Interviewer: The target is 7,8-dihydroneopterin aldolase from a Lentisphaerota bacterium: MAERPLDRIRIRDWDLACLVGVYEEERRAPRTIRVDLTIHLTPADRHDDLARTVDYARLQQAIAEALAATAYRLIESVAERIAAVVLNDTRVAAVTVCVGKPGALPGARTVEVEITRSRENGLT

The starting antibody Fv, numbered sequentially along each chain, is: VH: EVQLVQSGAEVKKPGESLRISCKGSGYDFTSDYISWVRQMPGKGLEWMGRIYPYNLRPNYSPSFQGHVTLSADKSISTAYLQWSSLKASDTAIYYCARGSEENAFLFESWGQGTLVTVSS VL: DIQMTQSPSSLSASVGDRVTITCRASQSISLLLNWYQQKPGKAPKLLIYAASYLESGVPSRFSGRLSGTDFTLTISSLQPEDFATYYCQQFLTNPVTFGQGTKVEIK

Backbone model:
């Protein structure tokens, strides 16, 4: 059977400070990364009730705190950490995370990685 | 040389609208962020929000969400701070500040400030 | 919102003195803190980024340090041009927040 698409929350163009890169100067001082999230919600009747959906302000703070706890070499690793934080909320069925490193390559506006992660609870 | 030049001082009455400007020069205006910072008389600095001129998307401090509007006109390298209805509590100096694409939260360059006075 | 508390609120010192200003964050913010100087009637000026990195053109008598949630700005030998108000600024989360400022007066 075809399934209906899940409801989604999108957070776009989120600028976030992060220690990321393999070069010494990149590991010493934070830089801005750009994060886009698409969050697929589990089915639920929300009754216009914040307690029944994802609190995206709390989620943003949790992600910022998690990334501030360490330095990363690869933006792929940053994306994985963000996905893990988002999936801690049981109201999230899946998340697509795009992490950009603007100005990282000469002549390119940005370098991005995009990943999608989901719950394994009966969905394989 | 990077410069941010703001529009001149304003004297307004409560309920009036106002738009003040910040013109950037000496860099690629679309590549860097413009933040707005309020300083009430005798008080410290308060971040109001920022705009990324490349995509024209603003990001507001919760304290200012819905009270002000941030915008930009790429063709004249100018960012704007706008009120639809001023309050007496909006009396302050307003600075624009530039953060690079790589460091949006690092205010490397500042405008000279615009004094806004709101009184009956 | 992350609160930034500066101490002292003001101080007076003589030319040549060592001056230390403290900024405490209400939570861990890693090294995500900048320092600004504001002279009377002027816009703020960036001094230090990411807790300890001196901005280009800033005199080496200025330094920054982090210990836990406490950040310090030190002026090793105060000069007449250093009288100003100093602000810290966190950038871990939105909204970006500043400390309330520390006014340094020269005797």
């Amino acid at each position: 059977m075809a399934e209906r698409p899940l409801d989604r929350i999108r957070i776009r163009d989120w600028d976030l400070a992060c220690l990321v890169g393999v070069y010494e100067e990149e590991r010493r001082a934070p830089r801005t990364i750009r994060v886009d999230l698409t969050i697929h919600l589990t089915p639920a009747d929300r009754h216009d009730d914040l307690a029944r959906t994802v609190d995206y302000a709390r989620l943003q703070q949790a992600i910022a705190e998690a990334l501030a706890a360490t330095a990363y070499r690869l933006i792929e690793s940053v994306a994985e950490r963000i996905a893990a934080v988002v999936l801690n909320d049981t109201r999230v069925a899946a998340v697509t995370v795009c992490v950009g490193k603007p100005g990282a390559l000469p002549g390119a506006r940005t370098v991005e990685v995009e990943i999608t992660r989901s719950r394994e609870n009966g969905l394989t | 040389e990077v410069q941010l030049v703001q529009s001149g001082a304003e004297v307004k009455k409560p309920g009036e609208s106002l738009r003040i400007s910040c013109k950037g020069s000496g860099y690629d205006f679309t590549s860097d962020y413009i933040s707005w910072v309020r300083q009430m008389p005798g008080k410290g600095l308060e971040w109001m929000g920022r705009i990324y001129p490349y995509n024209l998307r603003p990001n507001y401090s919760p304290s200012f969400q819905g009270h002000v509007t941030l915008s930009a006109d790429k063709s004249i390298s100018t960012a704007y701070l706008q009120w639809s209805s001023l309050k007496a509590s909006d009396t302050a100096i307003y600075y624009c500040a530039r953060g690079s694409e790589e460091n949006a939260f690092l205010f490397e360059s500042w405008g000279q400030g615009t004094l806004v006075t709101v009184s009956s | 919102d992350i609160q930034m508390t500066q101490s002292p609120s003001s101080l007076s010192a003589s030319v040549g003195d060592r001056v230390t200003i403290t900024c405490r964050a209400s939570q861990s913010i890693s090294l995500l803190l900048n320092w600004y100087q504001q002279k009377p009637g002027k816009a703020p000026k960036l001094l230090i980024y990411a807790a300890s990195y001196l901005e280009s053109g800033v005199p080496s008598r200025f330094s920054g340090r982090l210990s836990g949630t406490d950040f310090t700005l030190t002026i090793s030998s105060l000069q007449p041009e250093d009288f100003a108000t100093y602000y810290c600024q966190q950038f871990l989360t939105n909204p970006v927040t500043f400390g309330q400022g520390t006014k340094v007066e020269i005797k």

Designer: All structures and binding effects here are computed, not measured.

Interviewer: With H: and L: marking the antibody chains and target residues unprefixed, how does a candidate with H:Gly99Ser and L:Tyr53Lys fare?

Designer: It is predicted to bind better and becomes the parent sequence. In CDR-L2, L:Lys53 keeps the tyrosine's packing on Ala29 but gives up its contacts with Arg28. H:99 has no lasting target contact either way, so the contacts don't explain the gain.

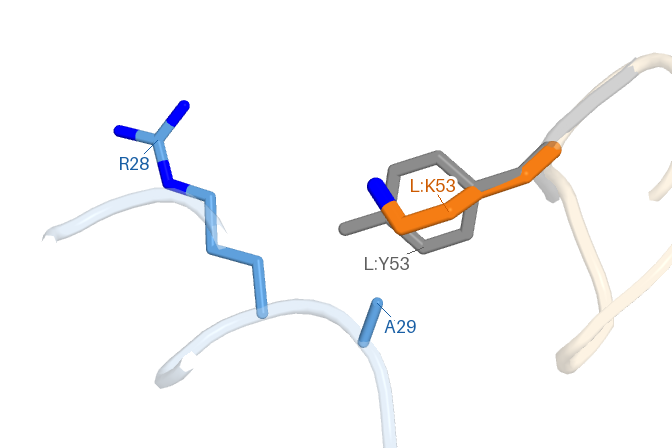
L:Tyr53Lys beside Arg28 and Ala29, with the old side chain gray, the new one orange and target residues blue. In every panel, a dashed line is a polar contact in that particular model; only those that persist from model to model count as bonds in the text.

Interviewer: What about H:Ser31Tyr, H:Arg57Ser, H:Glu101Leu and L:Leu92Ile?

Designer: They are strongly disfavored by the calculation, which finds no reliable binding mode. The parent's salt bridges from H:Arg57 to Asp13 and H:Glu101 to Arg109 both require charges that are now gone. That may contribute, though four replacements share the result.

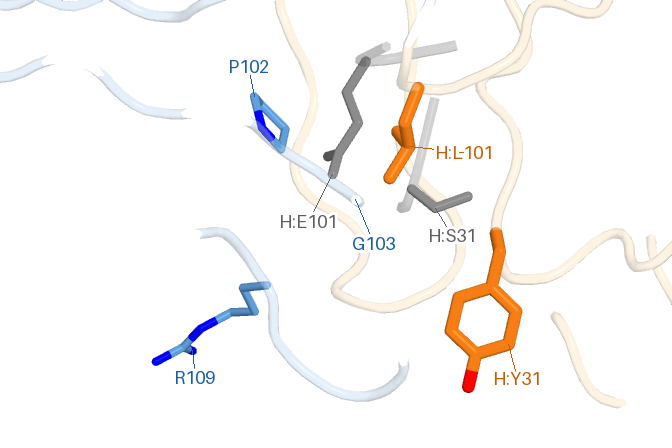
H:Glu101Leu and H:Ser31Tyr, with Pro102, Gly103 and Arg109.

Interviewer: And H:Glu101Ile with H:Glu102Phe, in CDR-H3?

Designer: That candidate is much less likely to bind, by the model, and its placement is uncertain. Isoleucine cannot pair with Arg109, and two hydrophobic side chains may suit this polar patch poorly, where H:Glu102 bonds backbone to backbone with Thr32.

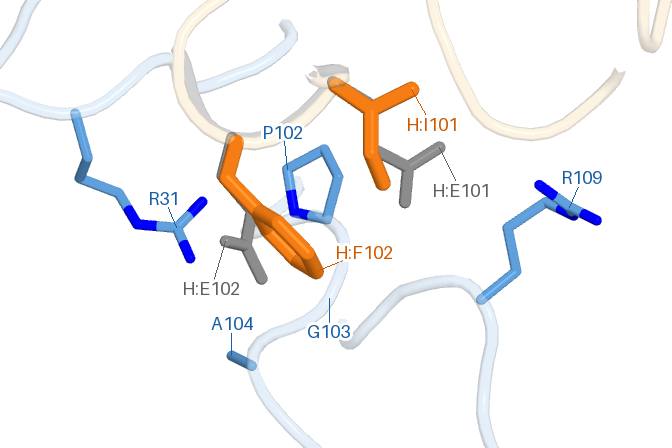
H:Glu102Phe and H:Glu101Ile overlaid on the parent's pose, near target Arg31, Pro102 and Arg109.

Interviewer: Suppose we combine H:Arg57Ile, H:Glu101Asp, H:Ala104Val and L:Leu31Ile.

Designer: The set is predicted to be neutral, so the parent stays. The Asp13 and Arg109 salt bridges disappear, as do H:Tyr33's contacts with Asp15. New packing may compensate: H:Val104 reaches Asp15 while holding Thr32, and H:Phe105 meets Leu16 and Ala17. L:Ile31 moves from Pro30 to Leu19. Neither bridge seems indispensable.

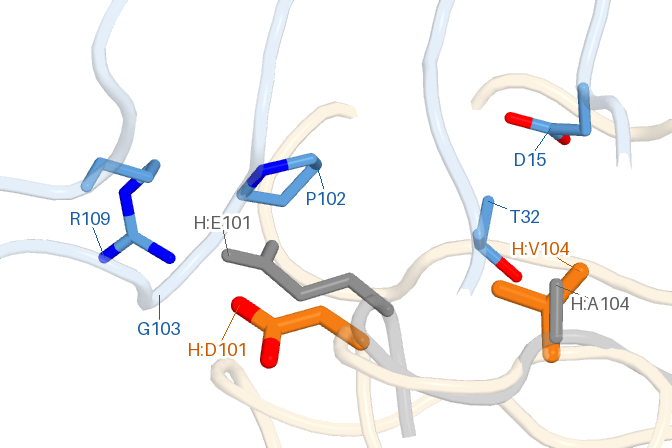
H:Glu101Asp and H:Ala104Val, with Asp15, Thr32, Pro102 and Arg109.

Interviewer: How do H:Arg50Gly, H:Tyr52Leu, L:Leu32Gly and L:Tyr49Trp do?

Designer: They are predicted to be very harmful, leaving no dependable pose. In the parent, H:Arg50 pairs with Asp15, H:Tyr52 hydrogen-bonds to Arg109, L:Leu32 covers Ala17 and Pro30, and the framework's L:Tyr49 bonds to Pro30's backbone. The glycines strip away both a charge and a hydrophobic surface, plausibly weakening two areas at once.

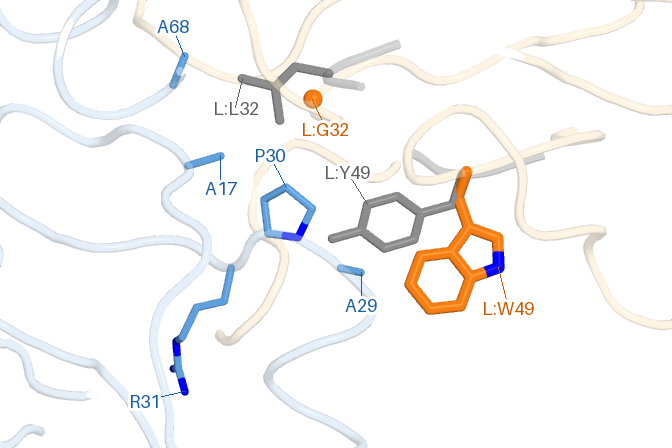
L:Leu32Gly and L:Tyr49Trp around Ala17, Ala29 and Pro30.

Interviewer: What happens with H:Ser31Tyr, H:Phe105Arg and L:Ala50Ile?

Designer: Binding is predicted to be far worse, and no convincing complex emerges. H:Phe105 lies against Asp15, and arginine offers a complementary charge but sacrifices the aromatic ring. Isoleucine might also crowd Pro30, where the small L:Ala50 fits. H:Ser31 has no stable contact to lose.

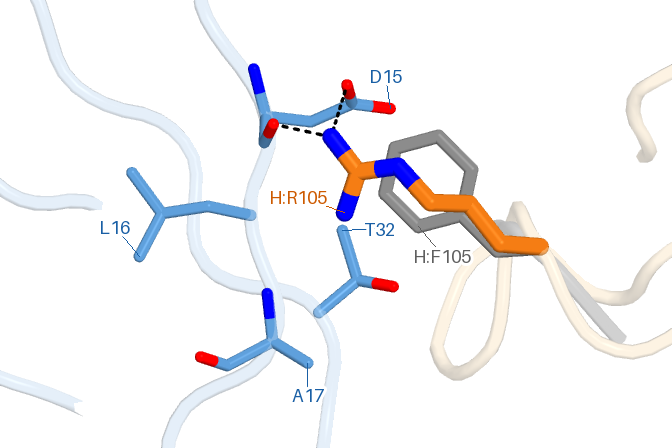
H:Phe105Arg near Asp15, Leu16, Ala17 and Thr32.

Interviewer: Take H:Tyr54Phe with L:Tyr49Lys.

Designer: The pair is predicted to be deleterious. In CDR-H2, H:Phe54 still rests on Arg109, so that contact needs no hydroxyl. L:Lys49 loses both the packing and the backbone hydrogen bond at Pro30, making it the likelier cause.

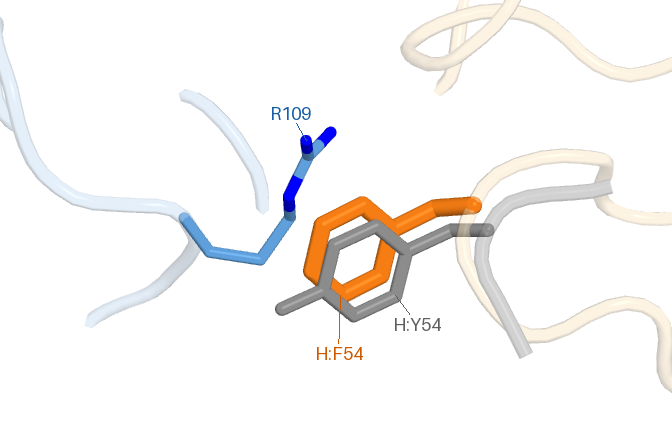
H:Tyr54Phe beside Arg109.

Interviewer: And H:Asn103Ser with L:Phe91Tyr?

Designer: The calculation strongly disfavors them. The pose shifts, and L:Tyr91 in CDR-L3 only grazes Ala17 and Pro30, which phenylalanine packed against. H:Ser103 loses the asparagine's faint contacts with Pro30 through Thr32, while L:Ala50 and L:Lys53 leave Pro30 and Ala29. Either replacement could drive the shift.

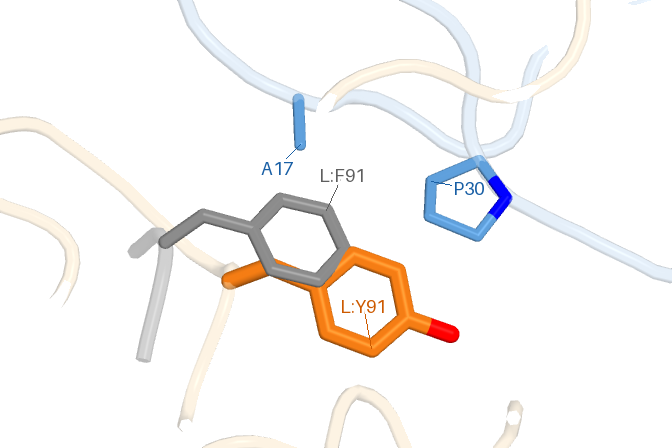
L:Phe91Tyr with Ala17 and Pro30.

Interviewer: What of L:Phe91Asp with L:Leu92Trp?

Designer: This candidate is predicted to bind much worse, with no trustworthy pose. Aspartate puts a charge where a ring covered nonpolar Ala17 and Pro30, which is probably costly. Tryptophan also adds bulk where L:Leu92 meets the helix at Ala64.

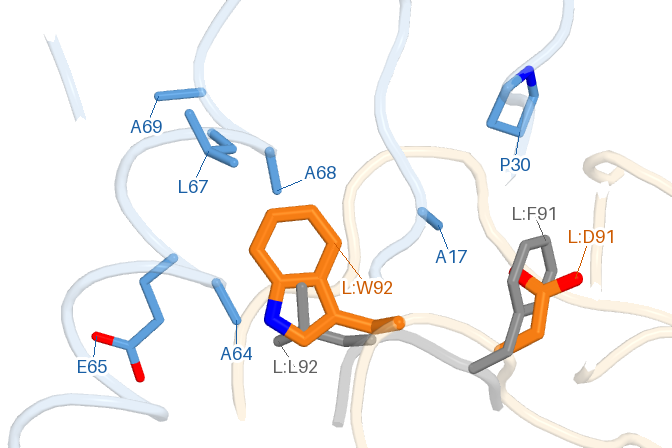
L:Leu92Trp and L:Phe91Asp superposed on the parent's pose, near Ala17, Pro30 and Ala64.

Interviewer: Consider H:Tyr52Glu, H:Glu102Thr and L:Leu32Trp.

Designer: Together they are predicted to be harmful. H:Glu52 trades the Arg109 hydrogen bond for a salt bridge to Arg34, but sits near the like-charged Asp15, and H:Tyr33 loses its hold on Asp15 and Arg34. That disruption may outweigh L:Trp32 adding Leu19 to its contacts. H:Thr102 preserves the backbone bond to Thr32.

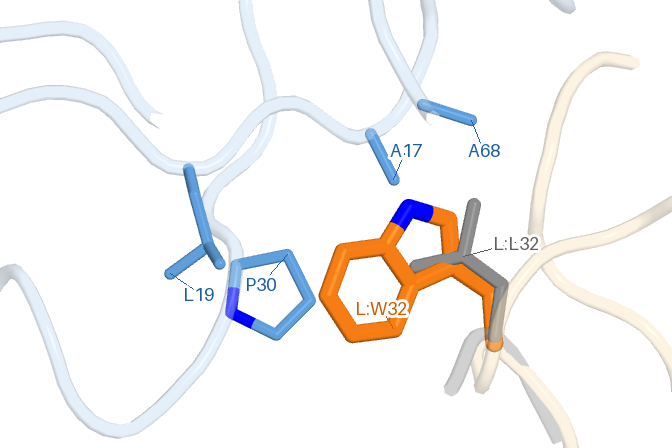
L:Leu32Trp among Ala17, Leu19, Pro30 and Ala68.

Interviewer: How about H:Thr30Pro and H:Glu101Gly?

Designer: They make binding less likely, by the model. H:Gly101 loses the Arg109 salt bridge and hardly reaches Pro102. An earlier candidate tolerated similar losses with aspartate, so glycine's flexibility may matter too, as may the proline in CDR-H1, although H:30 stays off the target.

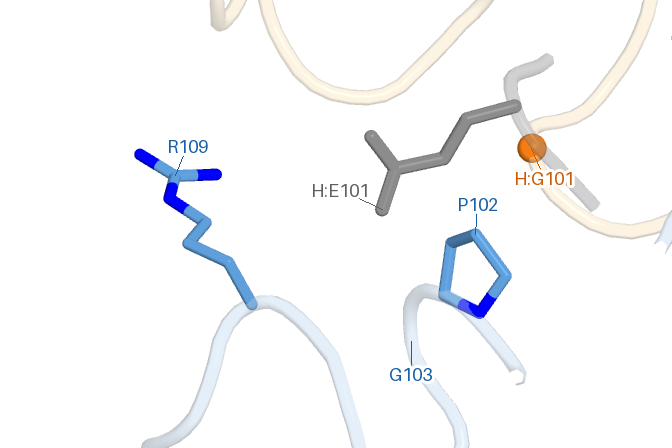
H:Glu101Gly with Pro102, Gly103 and Arg109.

Interviewer: What do H:Glu102Arg, L:Ser30Pro and L:Lys53Ile bring?

Designer: They are predicted to be harmless but bring no gain, and aren't kept. H:Arg102 packs against Arg31 despite their like charges and retains the Thr32 bond, which as a backbone interaction can survive side-chain changes. L:Pro30 still touches Ala68 but cannot donate serine's hydrogen bond, and L:Ile53 only brushes Arg28 and Ala29.

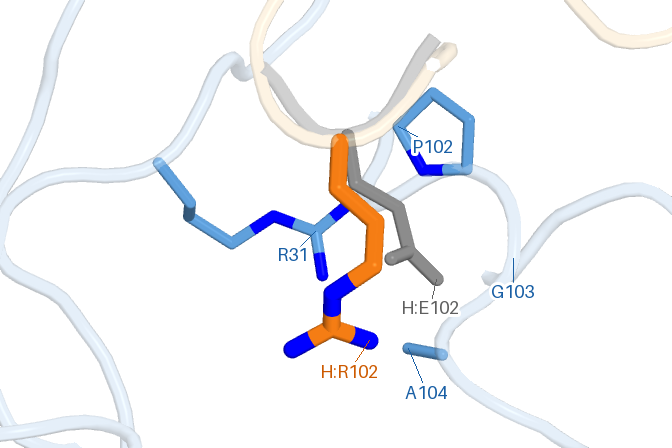
H:Glu102Arg near Arg31, Pro102 and Gly103.

Interviewer: And H:Tyr33Phe with L:Tyr49His?

Designer: That pair is disfavored by the calculation. Lacking the hydroxyl, H:Phe33 stays against Asp15 but forfeits hydrogen bonds to it and Arg34. L:His49 gives up the bond to Pro30 and most of its packing, and L:Ala50 slips off Pro30 too. Either site could be responsible.

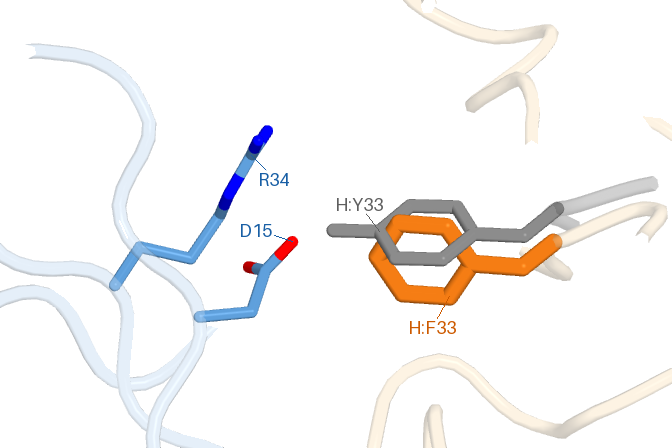
H:Tyr33Phe beside Asp15 and Arg34.

Interviewer: What about H:Tyr33Gly, H:Glu102Asp and L:Leu92Phe?

Designer: The combination is predicted to be neutral, so the parent stands. H:Gly33 makes no contact, but H:Tyr52 takes over hydrogen bonding to Asp15 and Arg34, suggesting that the bonds matter more than which tyrosine supplies them. H:Asp102 keeps the Thr32 bond. L:Phe92 spreads from Ala64 onto Glu65, while L:Gln27 loses its bond there.

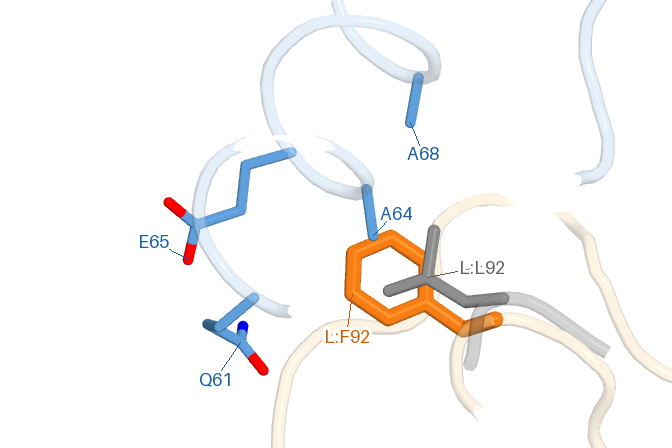
L:Leu92Phe alongside Gln61, Ala64, Glu65 and Ala68.

Interviewer: Suppose the light chain takes L:Tyr49Gln, L:Ala50Leu, L:Leu92Met and L:Thr93Lys.

Designer: These are predicted to be severely deleterious, and the model cannot place the antibody with confidence. Removing one ring from Pro30 while enlarging its neighbor, L:Ala50, may spoil that fit. The other two replacements alter positions facing Ala64, so the cause remains unresolved.

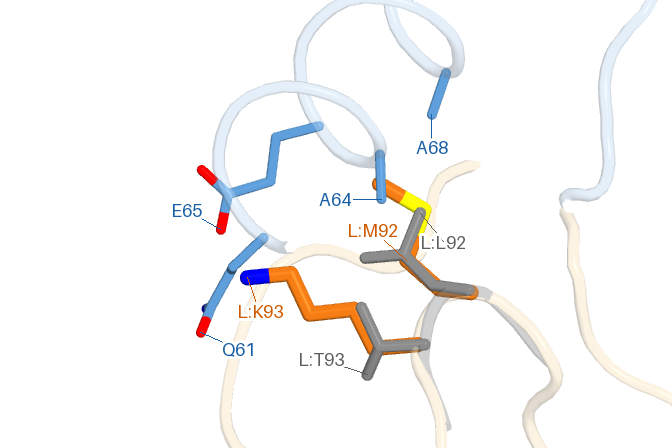
L:Leu92Met and L:Thr93Lys laid over the parent's pose, by Gln61, Ala64 and Glu65.

Interviewer: How do H:Asn55Lys, L:Ser52Asp and L:Thr93Leu fare?

Designer: They are predicted to be helpful, and all three enter the new parent sequence. H:Lys55 forms a salt bridge with Asp13 where asparagine had no steady contact, though it approaches the positive Arg34. L:Leu93 lies against Gln61 and Ala64, whereas threonine scarcely reached Ala64. Both additions plausibly contribute. L:52 stays off the target, while neighboring L:Lys53 gains a bond to Arg28's backbone.

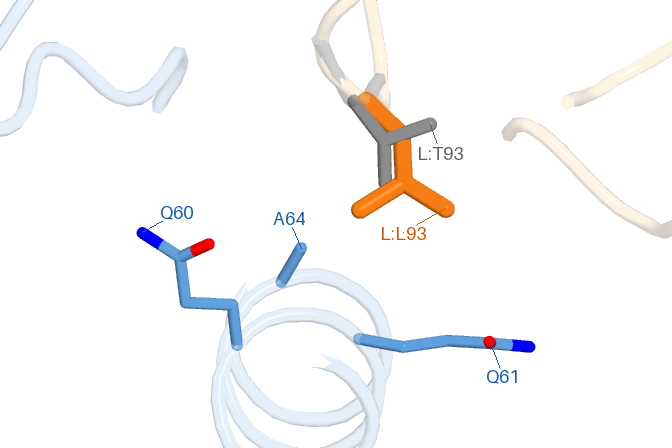
L:Thr93Leu with Gln60, Gln61 and Ala64.

Interviewer: And H:Pro53Ile, L:Leu31Ile, L:Ala51Thr and L:Phe91Tyr?

Designer: The calculation favors this candidate over that parent, and all four are carried forward. L:Ile31 maintains the Pro30 contact, while L:Tyr91 keeps Ala17 but leaves Pro30. H:53 and L:51 remain off the target and may act through loop shape. H:Tyr52 gains packing on Arg34 and H:Glu102 another bond to Thr32, but other packing is lost, so the contacts give no clear explanation. L:Phe91Tyr also appeared in a strongly disfavored candidate, so its context seems to matter.

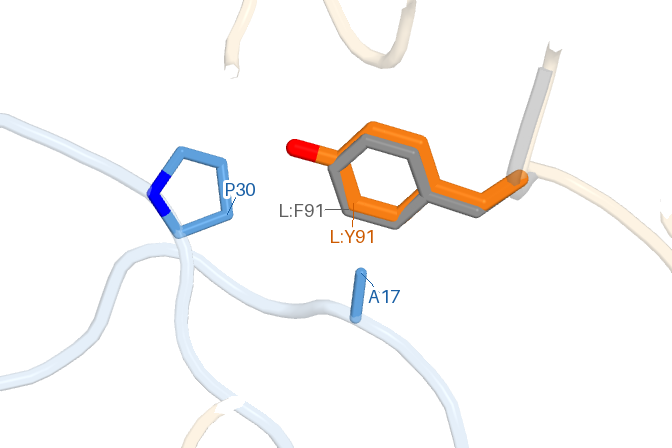
L:Phe91Tyr next to Ala17 and Pro30.

Interviewer: Which design comes out best overall?

Designer: That candidate, which is predicted to bind far better than the start, with a confidently modelled interface: VH: EVQLVQSGAEVKKPGESLRISCKGSGYDFTSDYISWVRQMPGKGLEWMGRIYIYKLRPNYSPSFQGHVTLSADKSISTAYLQWSSLKASDTAIYYCARSSEENAFLFESWGQGTLVTVSS VL: DIQMTQSPSSLSASVGDRVTITCRASQSISILLNWYQQKPGKAPKLLIYATDKLESGVPSRFSGRLSGTDFTLTISSLQPEDFATYYCQQYLLNPVTFGQGTKVEIK

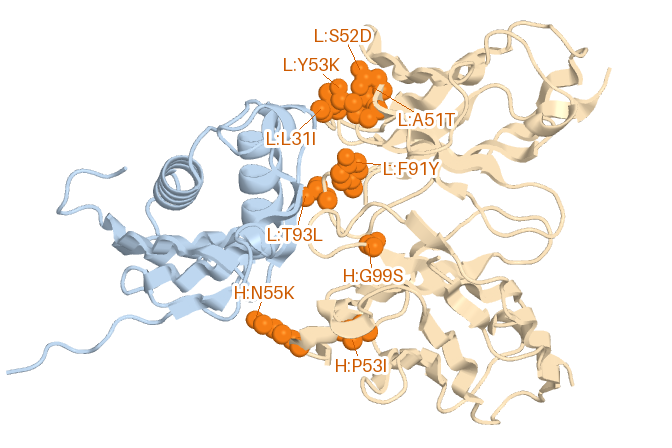
The whole final complex, with the target pale blue, the binder pale orange and side chains that differ from the start as orange spheres.

Interviewer: What does this target want from a binder?

Designer: The predictions favor complementary charges from the heavy chain: H:Arg50 for Asp15, H:Lys55 and H:Arg57 for Asp13, and H:Glu101 for Arg109. They also favor tyrosines at H:33 and H:52 to hydrogen-bond with Asp15, Arg34 and Arg109, and aromatic rings at H:54 and H:105. H:102 and H:104 hold Thr32 through backbone bonds and tolerate some variation.

From the light chain, they favor hydrophobic side chains at L:31 and L:32 and a ring at L:91 over Ala17 and Pro30, with L:Tyr49 and a small L:50 nearby. Leucines at L:92 and L:93 suit the helix at Gln61 and Ala64.

Since the replacements come in groups, the cautions are inferences: avoid replacing L:Tyr49, enlarging L:Ala50, putting charge at L:91 or H:105, placing glycine or a hydrophobic residue at H:101, or leaving Asp15 and Arg34 without hydrogen-bond partners.